# Mutating a minibinder against a bacterial DUF6970 protein

The target was a bacterial DUF6970 domain-containing protein, possibly just one domain of it.

Target sequence: MDKLIKQYQSDPVANPPLSIWLYDYNGQPVYFVPAHCCDIFSVVYDNNGSVLCAPDGGITGTGDGKCPDFYSVRTNEQLIWQDSRTR

The starting 94-residue minibinder: GPGSGRVYSRGEREEFLRRFDRLAERVIEDPAPLSPEEEAEKDELIDEMADAIVSRGLPKLYDAARRSMTAFFAYPRPPNAPMLRAELERLLLN

This is the structural model for those sequences.
Amino acid sequence: MDKLIKQYQSDPVANPPLSIWLYDYNGQPVYFVPAHCCDIFSVVYDNNGSVLCAPDGGITGTGDGKCPDFYSVRTNEQLIWQDSRTR
Amino acid sequence: GPGSGRVYSRGEREEFLRRFDRLAERVIEDPAPLSPEEEAEKDELIDEMADAIVSRGLPKLYDAARRSMTAFFAYPRPPNAPMLRAELERLLLN
């Protein structure tokens, strides 16, 4: 997570600004980075920082098909980081 | 608008993906702005790939394909490259 935050802080600020959220998903803690635009993938990372899935976004808007239930079954929402820069 | 009506061979669609791979690697690994020549190649490739997706019977995806590729090249992020690549492969080849 710290490496991902540092990468985002070195990039131009997104509109709306990016954020990183923590959830329980299928009994495991996961990190979620929502897309700042509908045609870009949202990304779920496992606890080790590896990409687990994209629940939505992309050309079809349906993500990568690996976690279609993410929004319906995720719990214990916590905001971990919010890009505070303005444009 | 739903494409040009051109027919693309599988070989042409595979070459579009190879061109995408080269440009995606370029923007992920090198933060320098694209040269005018690179911008022209990017614009041409986006048009051709979106047109090829339409020619495969997916005309409703023309605008979304263009927007998704344009956004990726404007704001390249490492995890998005393999995800977009896999989606483009499914739409163009499978």

The site lay mostly in target loops, one bearing Asp39, Ile40 and Phe41, another Gly58, Ile59 and Thr60. The binder met them mainly with its third and fourth helices. All structures, and all gains, losses and neutral results, are computational estimates rather than measurements. Each trial mutated the best design so far, the incumbent, and was compared with it.

## Trial 1: Y75L and E87Q

Predicted affinity fell sharply with Y75L and E87Q, and no reliable complex emerged. Binder Tyr75 had only grazed target His36, whereas binder Glu87 had hydrogen-bonded to target Thr60 and the Ile59–Thr60 backbone. A neutral amide may accept those bonds less well than a carboxylate, though neither mutation was tested alone.

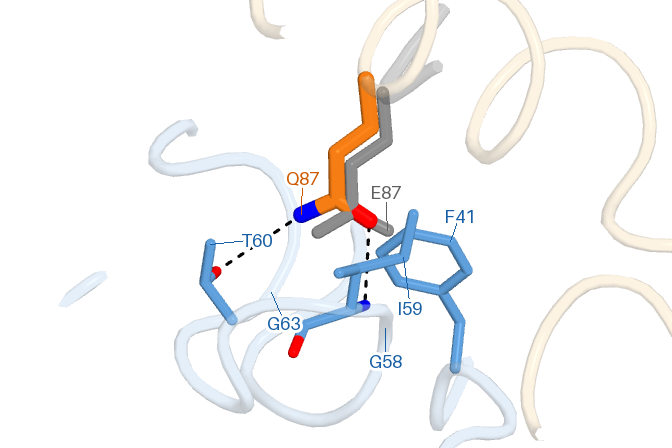
E87Q, with the old side chain gray, the new one orange, and target residues including Phe41, Ile59 and Thr60 blue. Throughout, dashed lines are the polar contacts of just the one model drawn; the text follows the consensus of the predictions, so the two can differ.

## Trial 2: A64V and S68F

A64V with S68F was predicted to diminish binding greatly, leaving the binder's placement uncertain. Binder Ala64 had rested against target Ile59, and binder Ser68 had hydrogen-bonded to the backbone of target Asp39. Added bulk and the missing hydroxyl could both have spoiled this close approach.

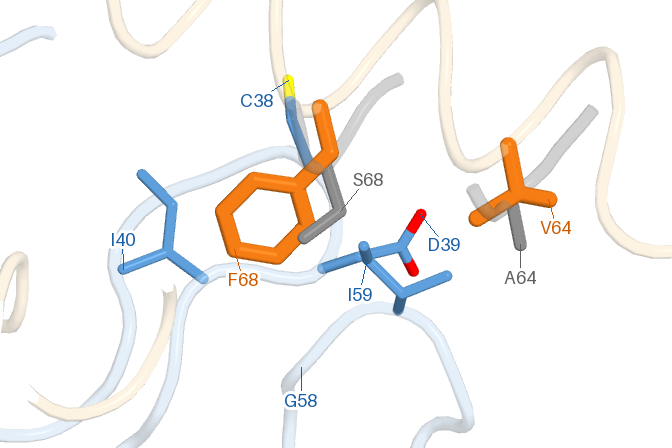
S68F and A64V beside target Asp39, Ile40 and Ile59.

## Trial 3: A64L and E87N

The modelled interaction got far weaker with A64L and E87N. Both original residues had touched target Ile59, but the variant gave no dependable structure. Leucine may have crowded that loop, while asparagine, shorter than glutamate and uncharged, may have missed its backbone.

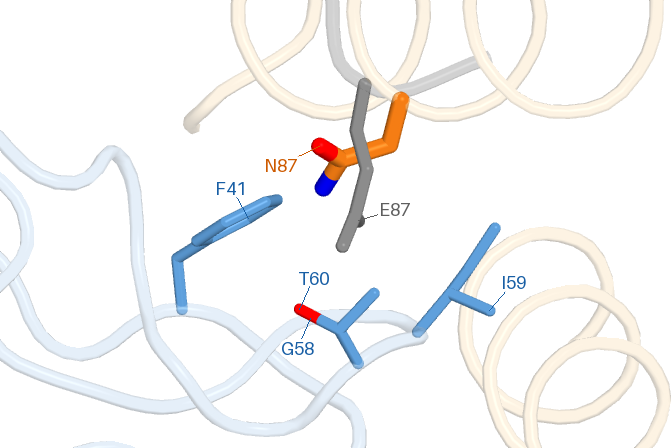
E87N, overlaid on the earlier pose, with target Phe41, Ile59 and Thr60.

## Trial 4: N80M and L91Y

N80M and L91Y made the design much less likely to bind, by the model, and its position was unresolved. Binder Asn80 had skimmed target Ile40, Phe41 and Val43, while binder Leu91 had leaned on target Ile59. A broad phenol ring may fit poorly in that leucine's place.

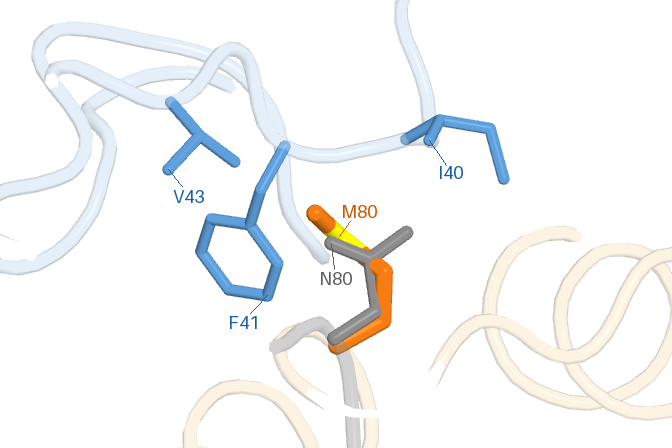
N80M near target Ile40, Phe41 and Val43.

## Trial 5: R77K and E87L

With R77K and E87L, predicted affinity decreased steeply, and no trustworthy arrangement remained. Binder Arg77 had contacted target Tyr8 and formed a salt bridge with target Asp11. Lysine kept that charge, but leucine could not reproduce the hydrogen bonds of binder Glu87, making it the likelier cause.

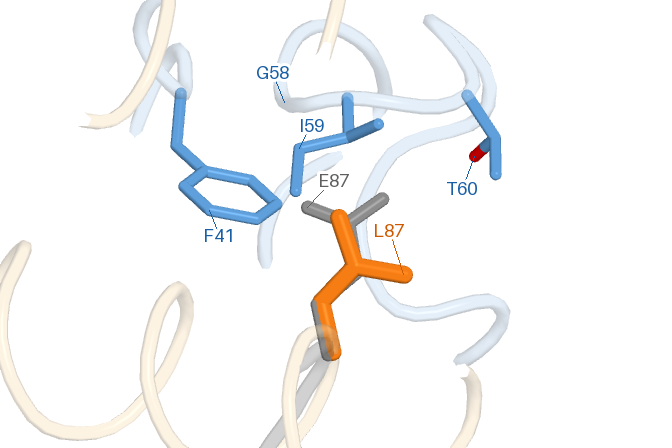
E87L, placed on the earlier pose, beside target Phe41, Ile59 and Thr60.

## Trial 6: R77D and E87L

Pairing R77D with E87L was also predicted to diminish binding severely. Aspartate might repel target Asp11, although the complex was too uncertain to inspect. The loss was large with either charge at binder position 77, which suggested the shared E87L without isolating it.

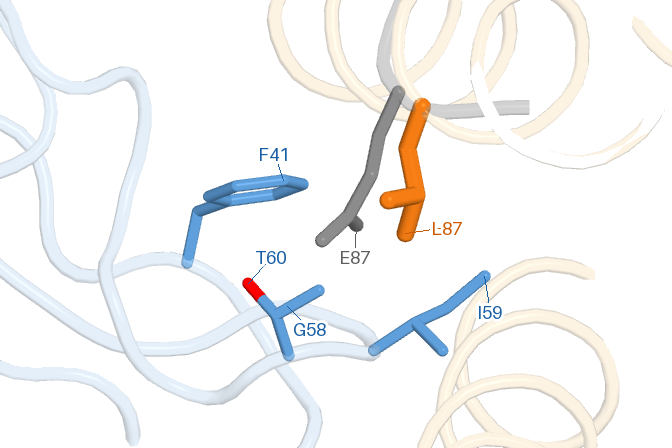
E87L from this variant, superposed on the earlier pose, with target Gly58, Ile59 and Thr60.

## Trial 7: A64L and L88V

A large fall in predicted affinity followed A64L and L88V, with no credible binding geometry. Binder Ala64 and Leu88 had met target Ile59 from different helices. Both replacements were still hydrophobic, so the shape of the pocket around that isoleucine probably mattered.

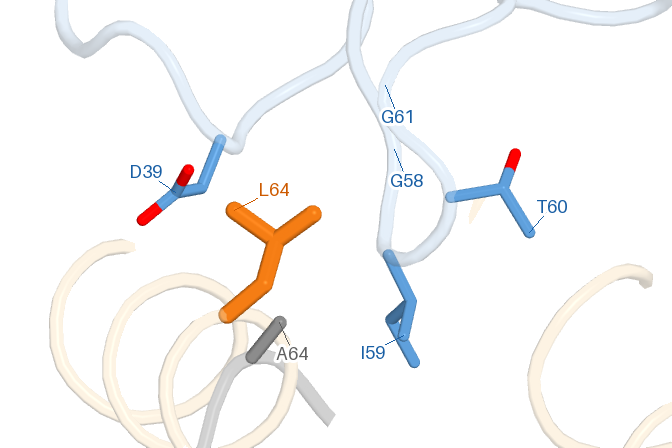
A64L near target Asp39, Ile59 and Thr60.

## Trial 8: I28L and N80Q

Predicted affinity rose with I28L and N80Q, and this variant replaced the starting design as incumbent. Binder residue 28 had no persistent target contact in either form. Binder Gln80, one methylene longer than asparagine, hydrogen-bonded to the backbone of target Phe41. That reach plausibly explained the gain, even as binder Met83 left target Val51, although I28L may have contributed indirectly.

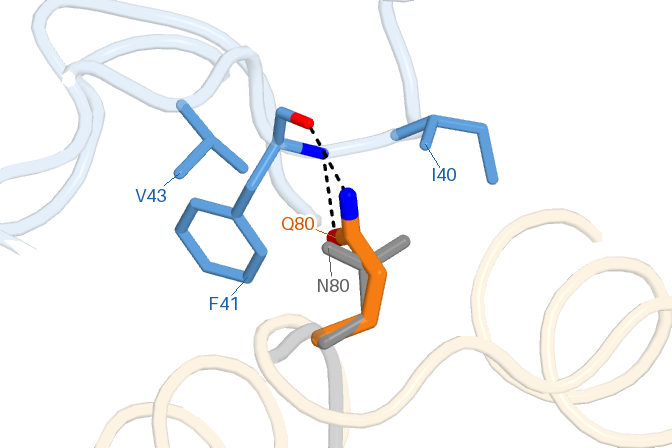
N80Q with target Ile40, Phe41 and Val43.

## Trial 9: A64K and A65R

A64K and A65R weakened the modelled interaction. Both alanines had touched target Ile59; binder Arg65 still did, but Lys64 only brushed it and target Asp39. Binder Ser68 gained contacts with target Gly58 and Ile59, while binder Leu61 and Ala71 lost target Ile59 and Ile40, respectively. Long, charged side chains may have unsettled the helix's seating.

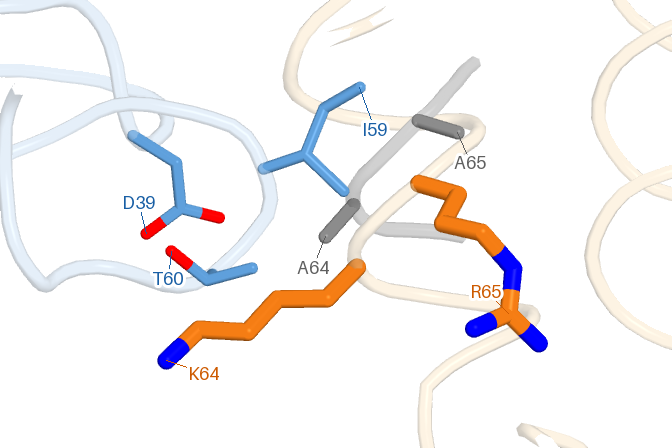
A64K and A65R beside target Asp39, Ile59 and Thr60.

## Trial 10: A65M and Y75M

Predicted affinity was essentially unchanged by A65M and Y75M, so the incumbent stayed. Binder Met65 preserved alanine's contact with target Ile59. In the incumbent, Tyr75 lay against target Asp11, Pro12 and Ala14, hydrogen-bonding to the proline's backbone; methionine instead met target Ile40. These exchanges, along with packing shifts elsewhere, may have cancelled out.

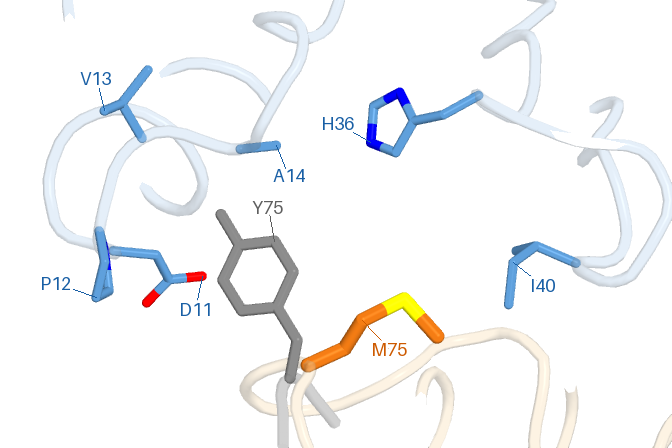
Y75M among target Asp11, Pro12, Ala14 and Ile40.

## Trial 11: R67P and P79L

By the model, R67P and P79L made binding far less likely. Proline removed binder Arg67's salt bridge to target Asp39, and binder Ser68 lost its hydrogen bond to that residue's backbone. Proline may also have distorted the third helix. Binder residue 79 moved from target Val43 to Gln7 and Tyr8.

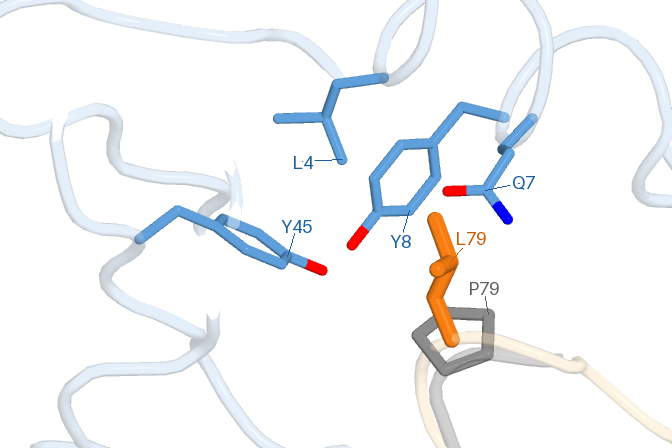
P79L, with the old binder laid onto the new pose, near target Gln7, Tyr8 and Tyr45.

## Trial 12: E87W and L91M

E87W and L91M greatly decreased predicted affinity, and the binder could not be placed reliably. Both original residues had contacted target Ile59. Tryptophan's bulky ring cannot accept hydrogen bonds as glutamate does, a likely drawback, though methionine's share was unknown.

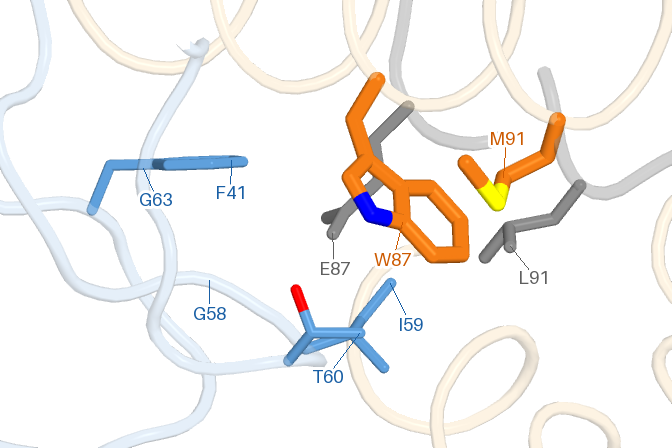
E87W and L91M with target Phe41, Ile59 and Thr60.

## Trial 13: S68T and M83L

S68T and M83L were predicted to boost binding, and both joined the incumbent. Binder Thr68 gave up serine's hydrogen bond but nestled against target Asp39, Gly58 and Ile59. Binder Leu83 kept target Phe41 and Ala54 while exchanging Val43 for Asp64, and binder Leu84 gained target Phe41. The branched side chains may have fitted more snugly, though their effects were not separated.

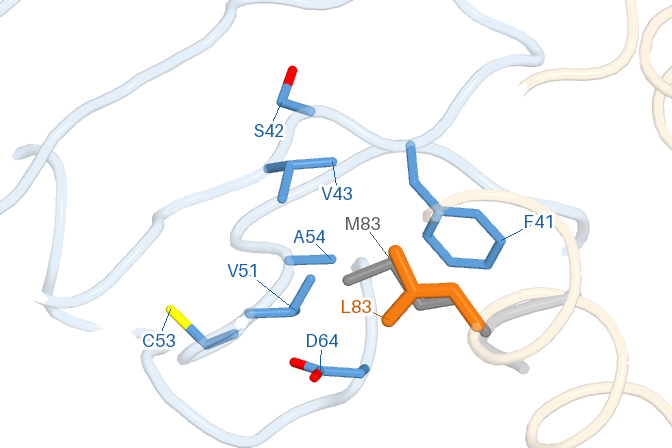
M83L among target Phe41, Val43, Ala54 and Asp64.

## Trial 14: A71D and L84Y

Predicted affinity fell with A71D and L84Y. Binder Asp71 set a charge against hydrophobic target Ile40, which alanine had scarcely reached. Binder Tyr84 retained target Phe41 but lost Ile59, and binder Gln80 switched its hydrogen bond from target Phe41 to Tyr8. Either polar replacement may have suited these nonpolar surfaces poorly.

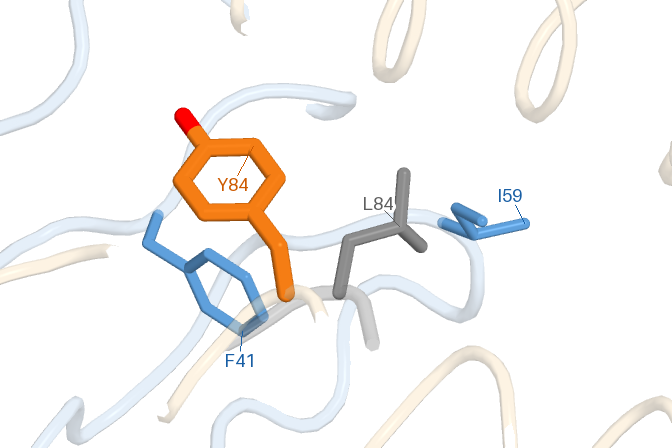
L84Y beside target Phe41 and Ile59.

## Trial 15: F72A and L83F

The modelled interaction got weaker with F72A and L83F. Binder Phe83 kept leucine's partners and added target Val43, Val51 and Cys53, so the contacts did not explain the decline. Binder Phe72 had lacked a lasting target contact, and alanine merely grazed target Ile40; losing the ring might have loosened the binder's own fold.

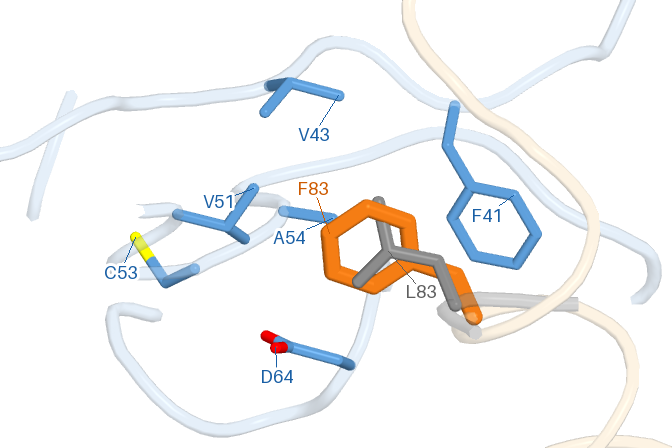
L83F among target Phe41, Val43, Val51 and Cys53.

## Trial 16: F72Y and L91Y

F72Y with L91Y sharply lowered predicted affinity and yielded no convincing complex. Of the original residues, only binder Leu91 had steadily touched the target, at Ile59. As in trial 4, tyrosine may have been too large there, though it was never tested alone.

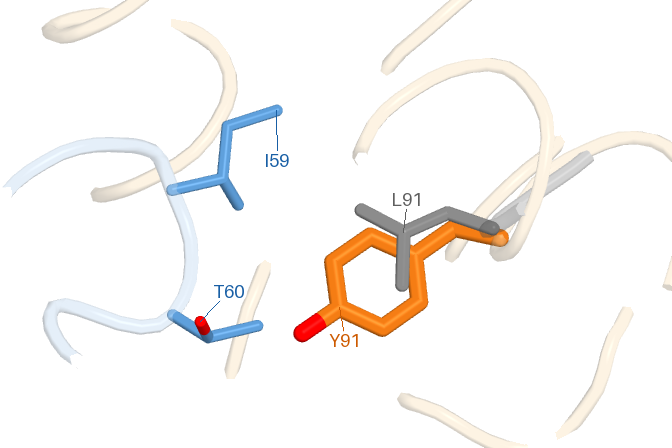
L91Y, overlaid on the earlier pose, beside target Ile59 and Thr60.

## Trial 17: Y75E and P79K

Predicted affinity increased with Y75E and P79K, and both were kept. Where proline had touched target Val43, binder Lys79 hydrogen-bonded to target Gln7 and lay against target Tyr8 and Tyr45. Aromatic rings suit lysine's long chain and positive tip, which may have helped.

Binder Glu75 still touched target Pro12, without tyrosine's hydrogen bond. Binder Arg77 traded target Tyr8 and the Asp11 salt bridge for Ala14, while binder Arg90 gained target Asp64.

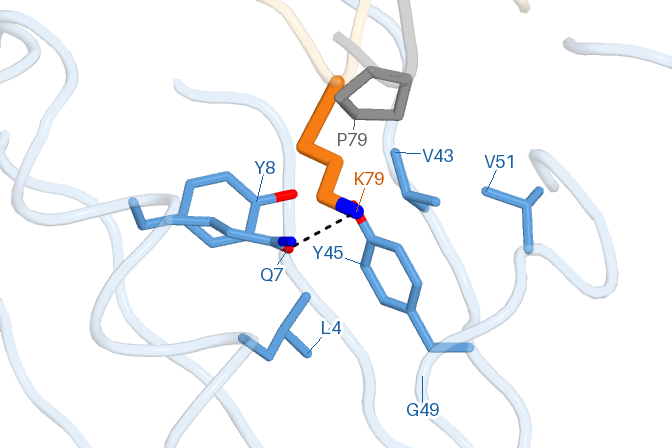
P79K near target Gln7, Tyr8, Val43 and Tyr45.

## The resulting design

The best design carried I28L, S68T, Y75E, P79K, N80Q and M83L. It was predicted to bind far better than the start, through a confidently modelled interface.

Final sequence: GPGSGRVYSRGEREEFLRRFDRLAERVLEDPAPLSPEEEAEKDELIDEMADAIVSRGLPKLYDAARRTMTAFFAEPRPKQAPLLRAELERLLLN

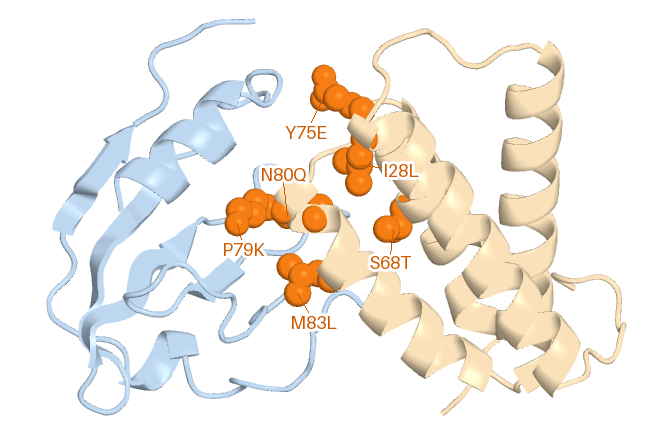
The final complex, with the target pale blue, the binder pale orange and the mutated side chains as orange spheres.

## What this target wants from a binder

The predictions favor enclosing target Ile59 with compact or aliphatic side chains: binder Leu61, Ala64, Ala65, Thr68, Leu84, Leu88 and Leu91, with methionine apparently tolerated at 65. They also favor binder Glu87 hydrogen-bonding to the target's Ile59–Thr60 backbone, and binder Arg67 pairing with target Asp39.

Further along the site, they favor binder Gln80 reaching the backbone of target Phe41, binder Leu83 against that same residue, and binder Lys79 beside target Gln7, Tyr8 and Tyr45.

The changes to avoid in the binder appear to be replacing Glu87, enlarging Ala64, putting proline at 67, and adding aromatic rings at 68, 83, 84 or 91. Because mutations always came in pairs, each single-position preference remains an inference.